Mutating a minibinder against UPF0235 protein A2927_00495

An arginine on a loop between two strands was the landmark of this site on the target, UPF0235 protein A2927_00495. Around it lay several lysines, a pair of glycines, an isoleucine and a leucine. The binder was a helical minibinder of 90 residues. Each mutation's effect was judged from a prediction of the interface, so structures and outcomes alike were computed, not measured.

Target sequence: MKLKVKIIPRAQQPGIEKMADASLKVRLKAVPEKGLANDELMAVLADYFKVSKSQIKIIGGFKARNKLIEIDGI

Starting binder: SEAEEEEYEAQVREDTREGLDSVGNLLKRDGKITQAEVDEIARIKAIPDVRAQRRAARRLFNKLRGRSKNADMQIDMTEEDFAAAEAAEQ

The two are predicted to dock like this:
Amino acid sequence: MKLKVKIIPRAQQPGIEKMADASLKVRLKAVPEKGLANDELMAVLADYFKVSKSQIKIIGGFKARNKLIEIDGI
Amino acid sequence: SEAEEEEYEAQVREDTREGLDSVGNLLKRDGKITQAEVDEIARIKAIPDVRAQRRAARRLFNKLRGRSKNADMQIDMTEEDFAAAEAAEQ
Repeated sequence: MKLKVKIIPRAQQPGIEKMADASLKVRLKAVPEKGLANDELMAVLADYFKVSKSQIKIIGGFKARNKLIEIDGI
Repeated sequence: SEAEEEEYEAQVREDTREGLDSVGNLLKRDGKITQAEVDEIARIKAIPDVRAQRRAARRLFNKLRGRSKNADMQIDMTEEDFAAAEAAEQ
């Protein structure tokens, strides 16, 4: 499955909002520095979709707020 | 504040650069981009003026659109970032 994700770093209230176009807006506690927000994103998506982190791959926008995500097995 | 504006502008530049790279890499994996177009991505990433960079990026995206569903999804997201940045500049 391919998924568009917009991240919002430094959020006081983390969470996931499902958008009308089936994309996700994901509020993360992490600062936007490399690796920190992506690590939290992987954990949050794994829990949300009930998959392991190894099933999730960032295939586009690794350093950007708008990311293209691939999730295997769903 | 001045520091907050600099951080926002730096993130806007990073989003544009990553959008261009992601489109190029997605098309390259599918064999649907030429070396000339890869070189154009590199040239656009080097444009110092952010408004000129967006204009050049949009022109290239118009040429690249329709070649790959994944690349088109990344183009859409990157153009949304352009529109948001332009709205904030008003």

In the starting model, binder helix 1 ran along the target loop carrying that arginine, R65, while helix 4 lay across target strand residues K4, N66, K67 and L68. Each trial mutated the template, meaning the best binder so far, and was compared with it.

1. The first mutation was Q11Y in helix 1, where the glutamine had rested against target R65. The variant underperformed the starting design in silico. No reliable placement emerged for the tyrosine, so the contacts offered no explanation.

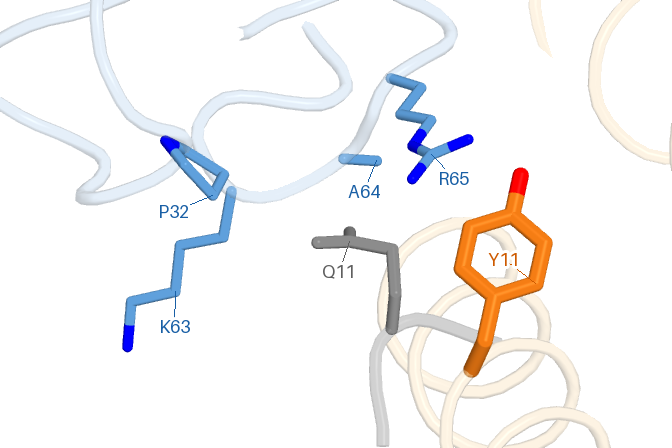
Q11Y with target P32, K63, A64 and R65, showing the old side chain in gray, the new one in orange and target residues in blue. Only one of the repeated predictions is pictured each time, with dashes for its possible hydrogen bonds; the text follows the consensus of the predictions, so the two can differ.

2. Q74M changed a helix 4 glutamine that had only grazed target G60, G61, N66 and L68. In silico it outperformed the template by a wide margin and was carried forward. The methionine settled against target G60 and G61, while binder N70 gained contact with target K2 and binder D81 formed a salt bridge with target K6. Glycines leave their backbone exposed, and a flexible nonpolar side chain probably covered that surface better than a polar amide.

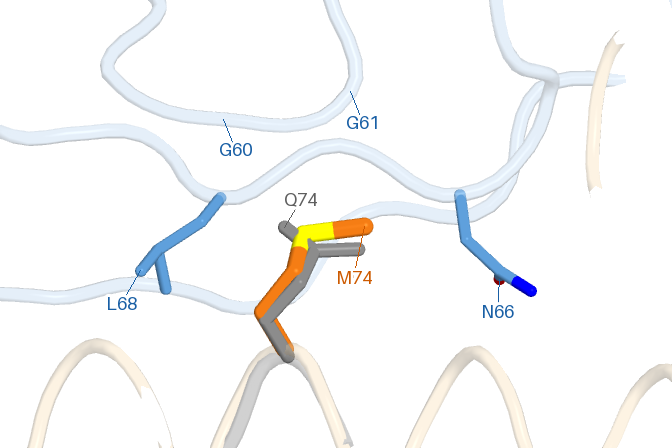
Q74M beside target G60, G61, N66 and L68.

3. E14P put proline in place of a helix 1 glutamate that had leaned on target K63. It underperformed heavily in silico, and the binder could not be placed with confidence. Proline lacks the backbone amide hydrogen needed within a helix, so it likely distorted the segment facing the target loop.

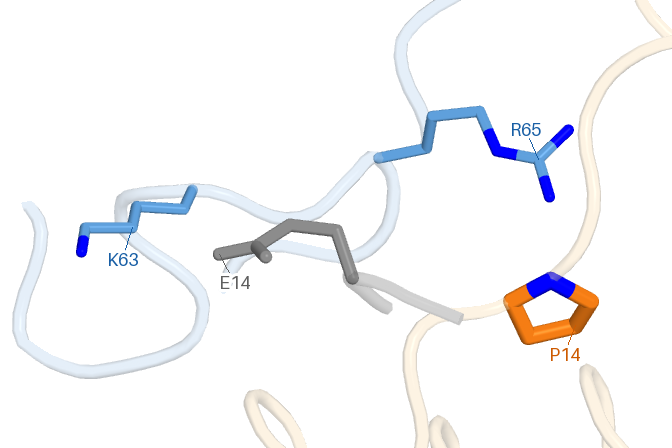
E14P laid onto the template's pose, with target K63 and R65.

4. Binder M73, in helix 4, had touched target K2, K4 and L68, and M73F made it aromatic. This mutation underperformed in silico. The ring still reached target K4 and L68, but neither it nor binder N70 contacted target K2. A rigid ring may have followed this surface less well than methionine did.

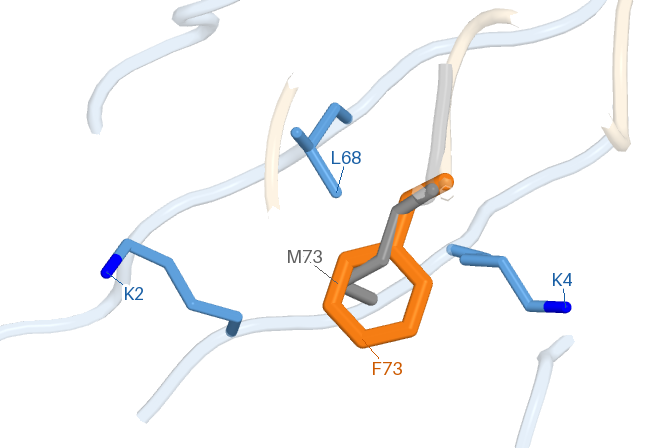
M73F near target K2, K4 and L68.

5. D81L replaced the helix 4 aspartate that had formed a salt bridge with target K6 and a hydrogen bond with target N66. The template far outperformed it in silico. The model gave no dependable binding arrangement, plausibly because a leucine side chain could make neither polar interaction.

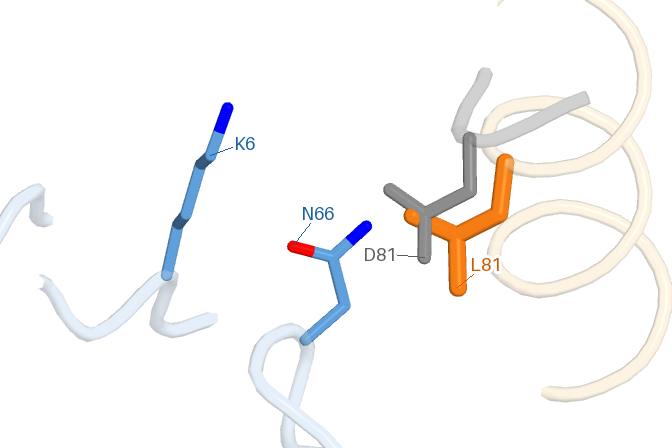
D81L with target K6 and N66.

6. E14G removed the helix 1 side chain that had lain against target K63. The variant underperformed by a large margin in silico. Glycine held no consistent target contact, binder D15 lost its contact with target A64 and its hydrogen bond to the R65 backbone, and binder N70 left target K2. Like proline, glycine is a poor helix former, so a weakened helix may have compounded the missing side chain.

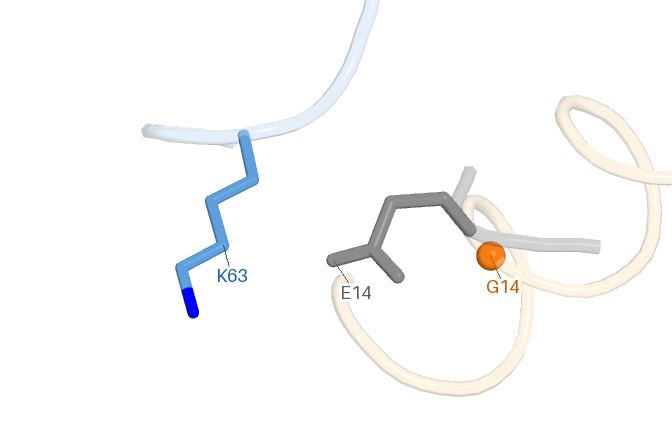
E14G next to target K63.

7. D81Y put tyrosine in place of the aspartate paired with target K6 and N66. In silico it greatly underperformed the template, and its pose was uncertain. Tyrosine can form hydrogen bonds but is bulky and neutral. Together with D81L, this suggested that the position needed a small, negatively charged group.

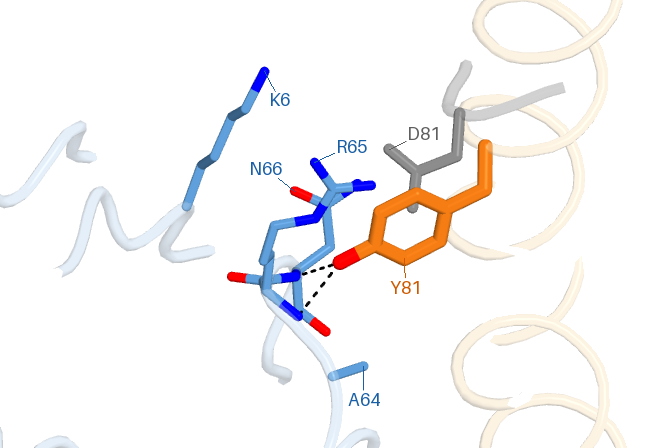
D81Y among target K6, A64, R65 and N66.

8. E14M exchanged the glutamate beside target K63 for an uncharged side chain of similar length. It roughly matched the template in silico and was not carried forward. Methionine preserved the contact with target K63. Set against proline and glycine, this implied that a long, helix-friendly residue mattered more here than charge.

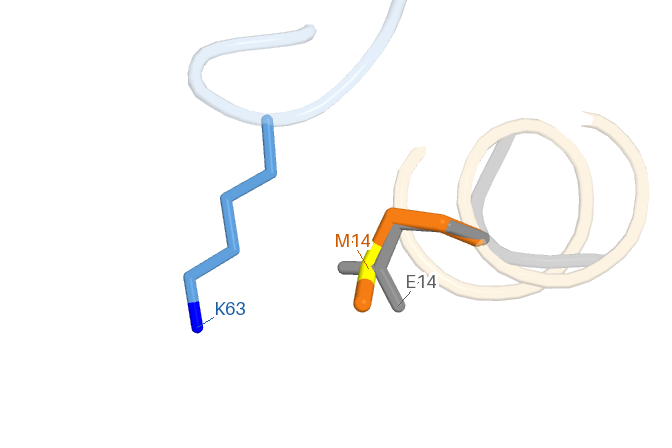
E14M alongside target K63.

9. D15E lengthened a helix 1 aspartate that had touched target A64 and R65, with both a salt bridge to R65 and a hydrogen bond to its backbone. The mutation underperformed in silico. Glutamate kept the salt bridge and the A64 contact but lost the hydrogen bond. Binder E18 gained a hydrogen bond to the target K63 backbone, while binder E7, E14 and N70 lost contacts. The extra methylene probably preserved the charge pairing at the expense of a close fit.

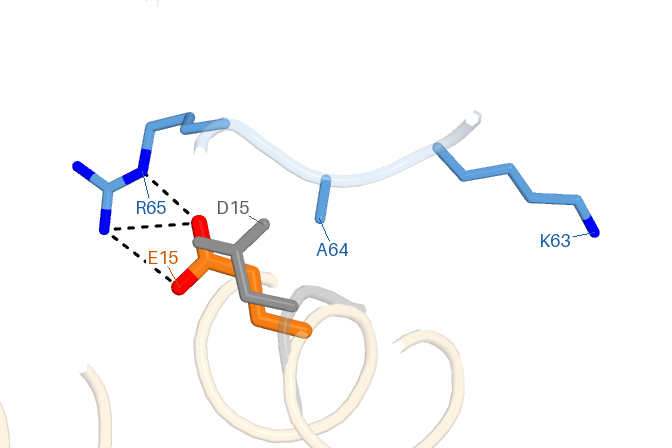
D15E facing target K63, A64 and R65.

10. L26T placed a smaller, polar residue in helix 1, where leucine had sat against target I59. The template outperformed this variant in silico. Threonine only brushed target G60. Binder E18 gained polar contacts with target R65 and binder N70 a hydrogen bond with target K2, but binder E7, Q11 and E14 lost their partners. Removing a hydrophobic contact may have let helix 1 shift.

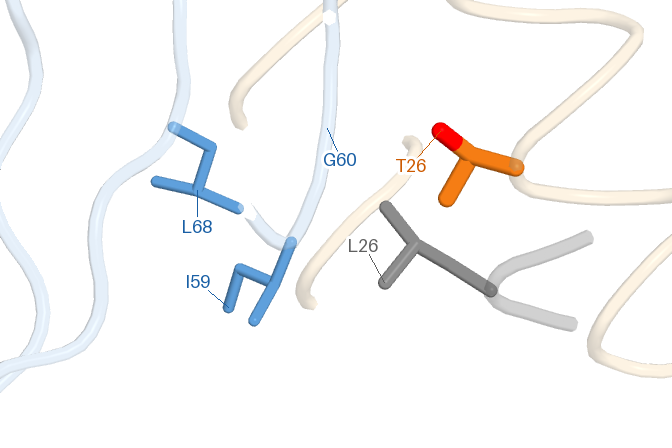
L26T with target I59, G60 and L68.

11. M74E introduced a negative charge where methionine had covered target G60 and G61. It underperformed severely in silico, with no trustworthy pose. Burying a carboxylate against the glycines would likely have been costly, consistent with methionine's earlier advantage over glutamine.

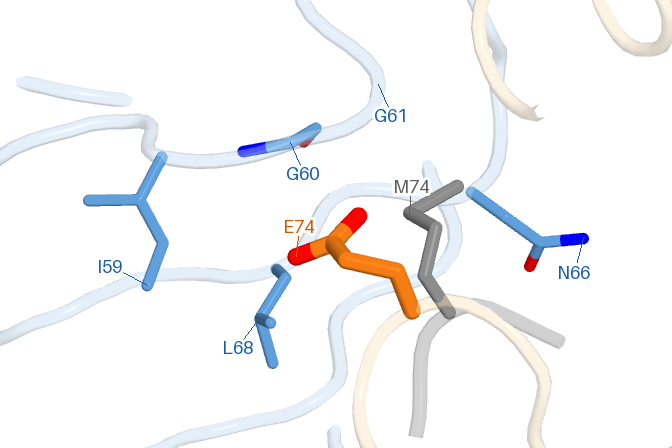
M74E laid onto the template's pose, with target I59, G60, G61, N66 and L68.

12. L26K swapped the leucine next to target I59 for lysine. In silico, the variant underperformed by a wide margin, and the model did not settle on a binding arrangement. As with threonine, the likely cost was lost nonpolar contact, here perhaps worsened by a charge beside the isoleucine.

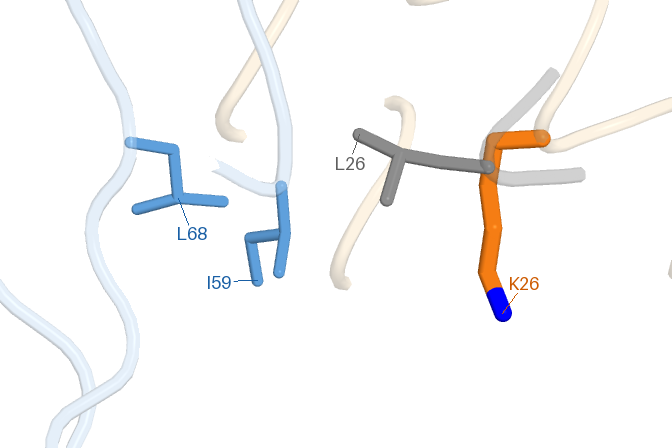
L26K near target I59 and L68.

13. D15L made a nonpolar residue of the aspartate that had engaged target A64 and R65. It greatly underperformed the template in silico. Leucine found no lasting contact, and binder E7, Q11 and E14 lost theirs. New links from binder E18 to the target K63 backbone and from binder R29 to target E70 did not compensate. The milder loss with glutamate suggested that pairing an acid with target R65 helped hold helix 1 in place.

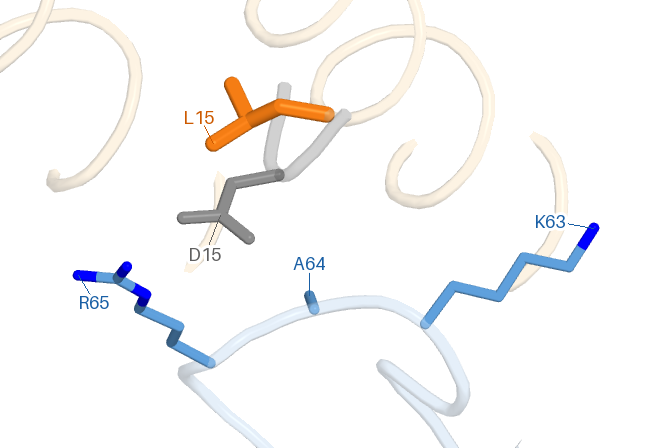
D15L beside target K63, A64 and R65.

14. E7D shortened a glutamate early in helix 1 that had formed a salt bridge with target R10 while lying near the like-charged target E33. This variant underperformed in silico. Aspartate made no persistent contact with the target, presumably because it fell short of R10.

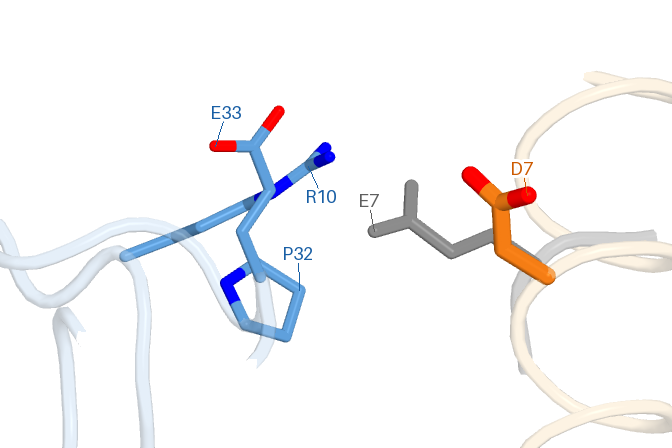
E7D with target R10, P32 and E33.

15. E18K reversed the charge of a helix 1 residue that had touched target G61, K63 and A64 and hydrogen-bonded to the F62 backbone. It far outperformed the template in silico and became the new template, retaining Q74M. The lysine hydrogen-bonded to the target K63 backbone and rested on A64. Binder L26 gained contact with target G60, and new hydrogen bonds joined binder R29 to the target I59 backbone and binder N70 to target K2. Meanwhile, binder E7, E14 and D15 lost contact with target R10, K63 and A64, respectively. Lysine can donate a hydrogen bond to a backbone carbonyl, which may have seated the helix better despite the site's positive charge.

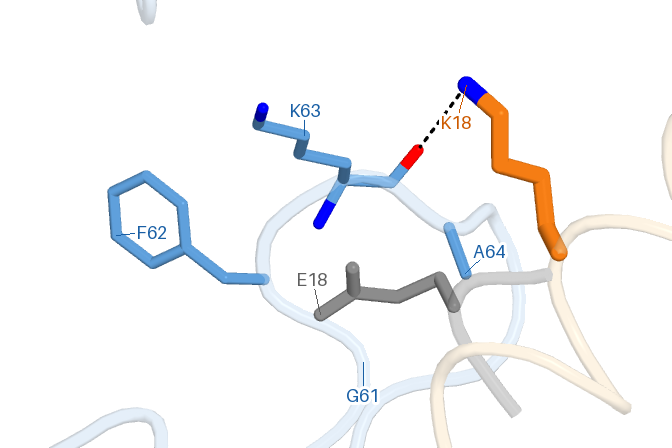
E18K near target G61, F62, K63 and A64.

16. D76E lengthened a helix 4 aspartate that had made no regular contact with the target. The variant underperformed sharply in silico and could not be positioned reliably. The contacts did not explain so large an effect from so conservative a mutation.

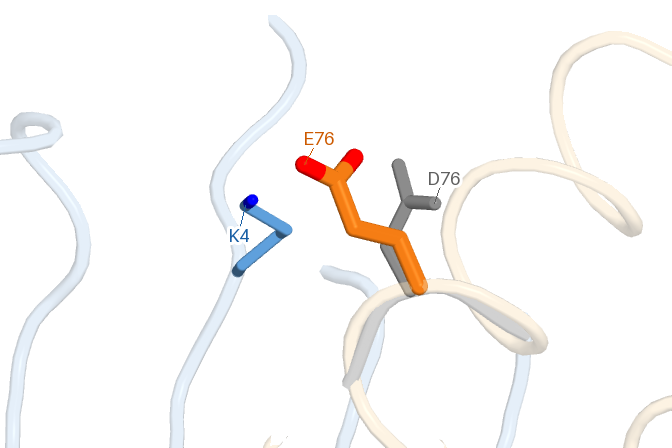
D76E laid onto the template's pose, with target K4.

17. N70A trimmed a helix 4 asparagine that had hydrogen-bonded to target K2 and touched target L68. In silico, the template outperformed it. Alanine only skimmed L68, and binder M77 lost its contacts with target K67 and L68 along with its backbone hydrogen bond to target N66. The asparagine probably helped keep helix 4 aligned on the strands.

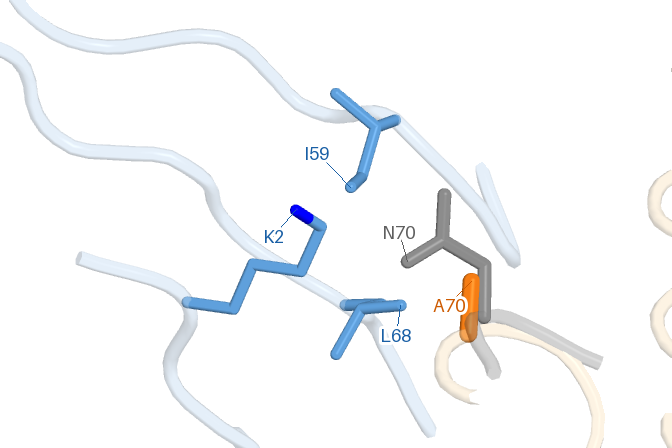
N70A with target K2, I59 and L68.

18. Q11Y was repeated on the template carrying E18K and Q74M, where the glutamine still lay against target R65. It again underperformed in silico. This time tyrosine kept the R65 contact and binder D15 gained a salt bridge with target K6, but binder M77 lost its backbone hydrogen bond to target N66. The larger ring may have disturbed the binder's seating in both backgrounds.

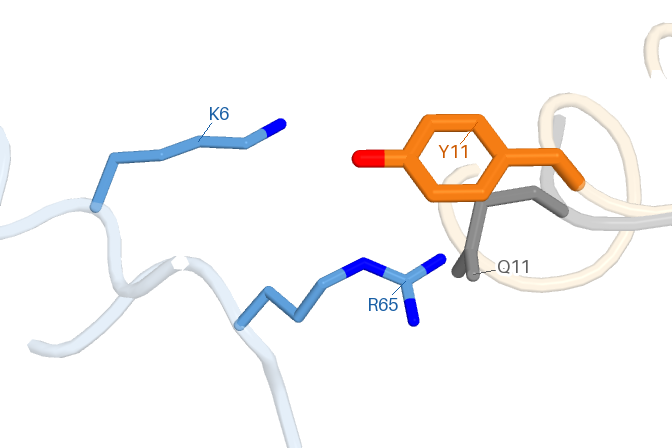
Q11Y beside target K6 and R65.

The best design was that of trial 15, which carried E18K and Q74M. It far outperformed the starting binder in silico, and its interface was predicted with confidence.

Final binder: SEAEEEEYEAQVREDTRKGLDSVGNLLKRDGKITQAEVDEIARIKAIPDVRAQRRAARRLFNKLRGRSKNADMMIDMTEEDFAAAEAAEQ

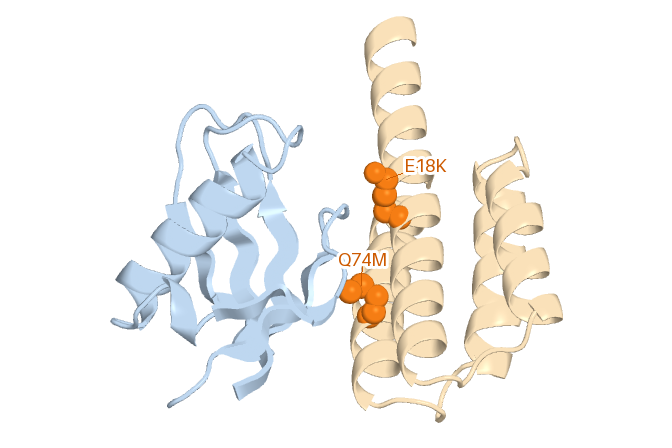
The whole final complex, with the target in pale blue, the binder in pale orange and the side chains changed by E18K and Q74M as orange spheres.

The predictions favored a binder that held the target's loop with one helix and its strands with another. On helix 1, they favored a short acid at position 15 for target R65, glutamine over tyrosine at 11, lysine at 18 for the target K63 backbone, and a hydrophobic leucine at 26 near target I59 and G60. Binder position 14 accepted either glutamate or methionine. Glutamate was preferred to aspartate at 7, although its salt bridge was absent from the final model.

On helix 4, the predictions favored methionine at 74 over target G60, a flexible methionine at 73, asparagine at 70 for target K2, and aspartate at 81 for target K6 and N66. Binder M77 and R29 also contributed to the modelled interface but were never mutated. Predicted binding suffered most from proline or glycine at 14, charge at 26 or 74, loss of the acid at 15 or 81, and the unexplained D76E. Although the site was rich in positive residues, the predictions favored matching each side chain to its immediate partner, whether that was a charge, a nonpolar patch or exposed backbone.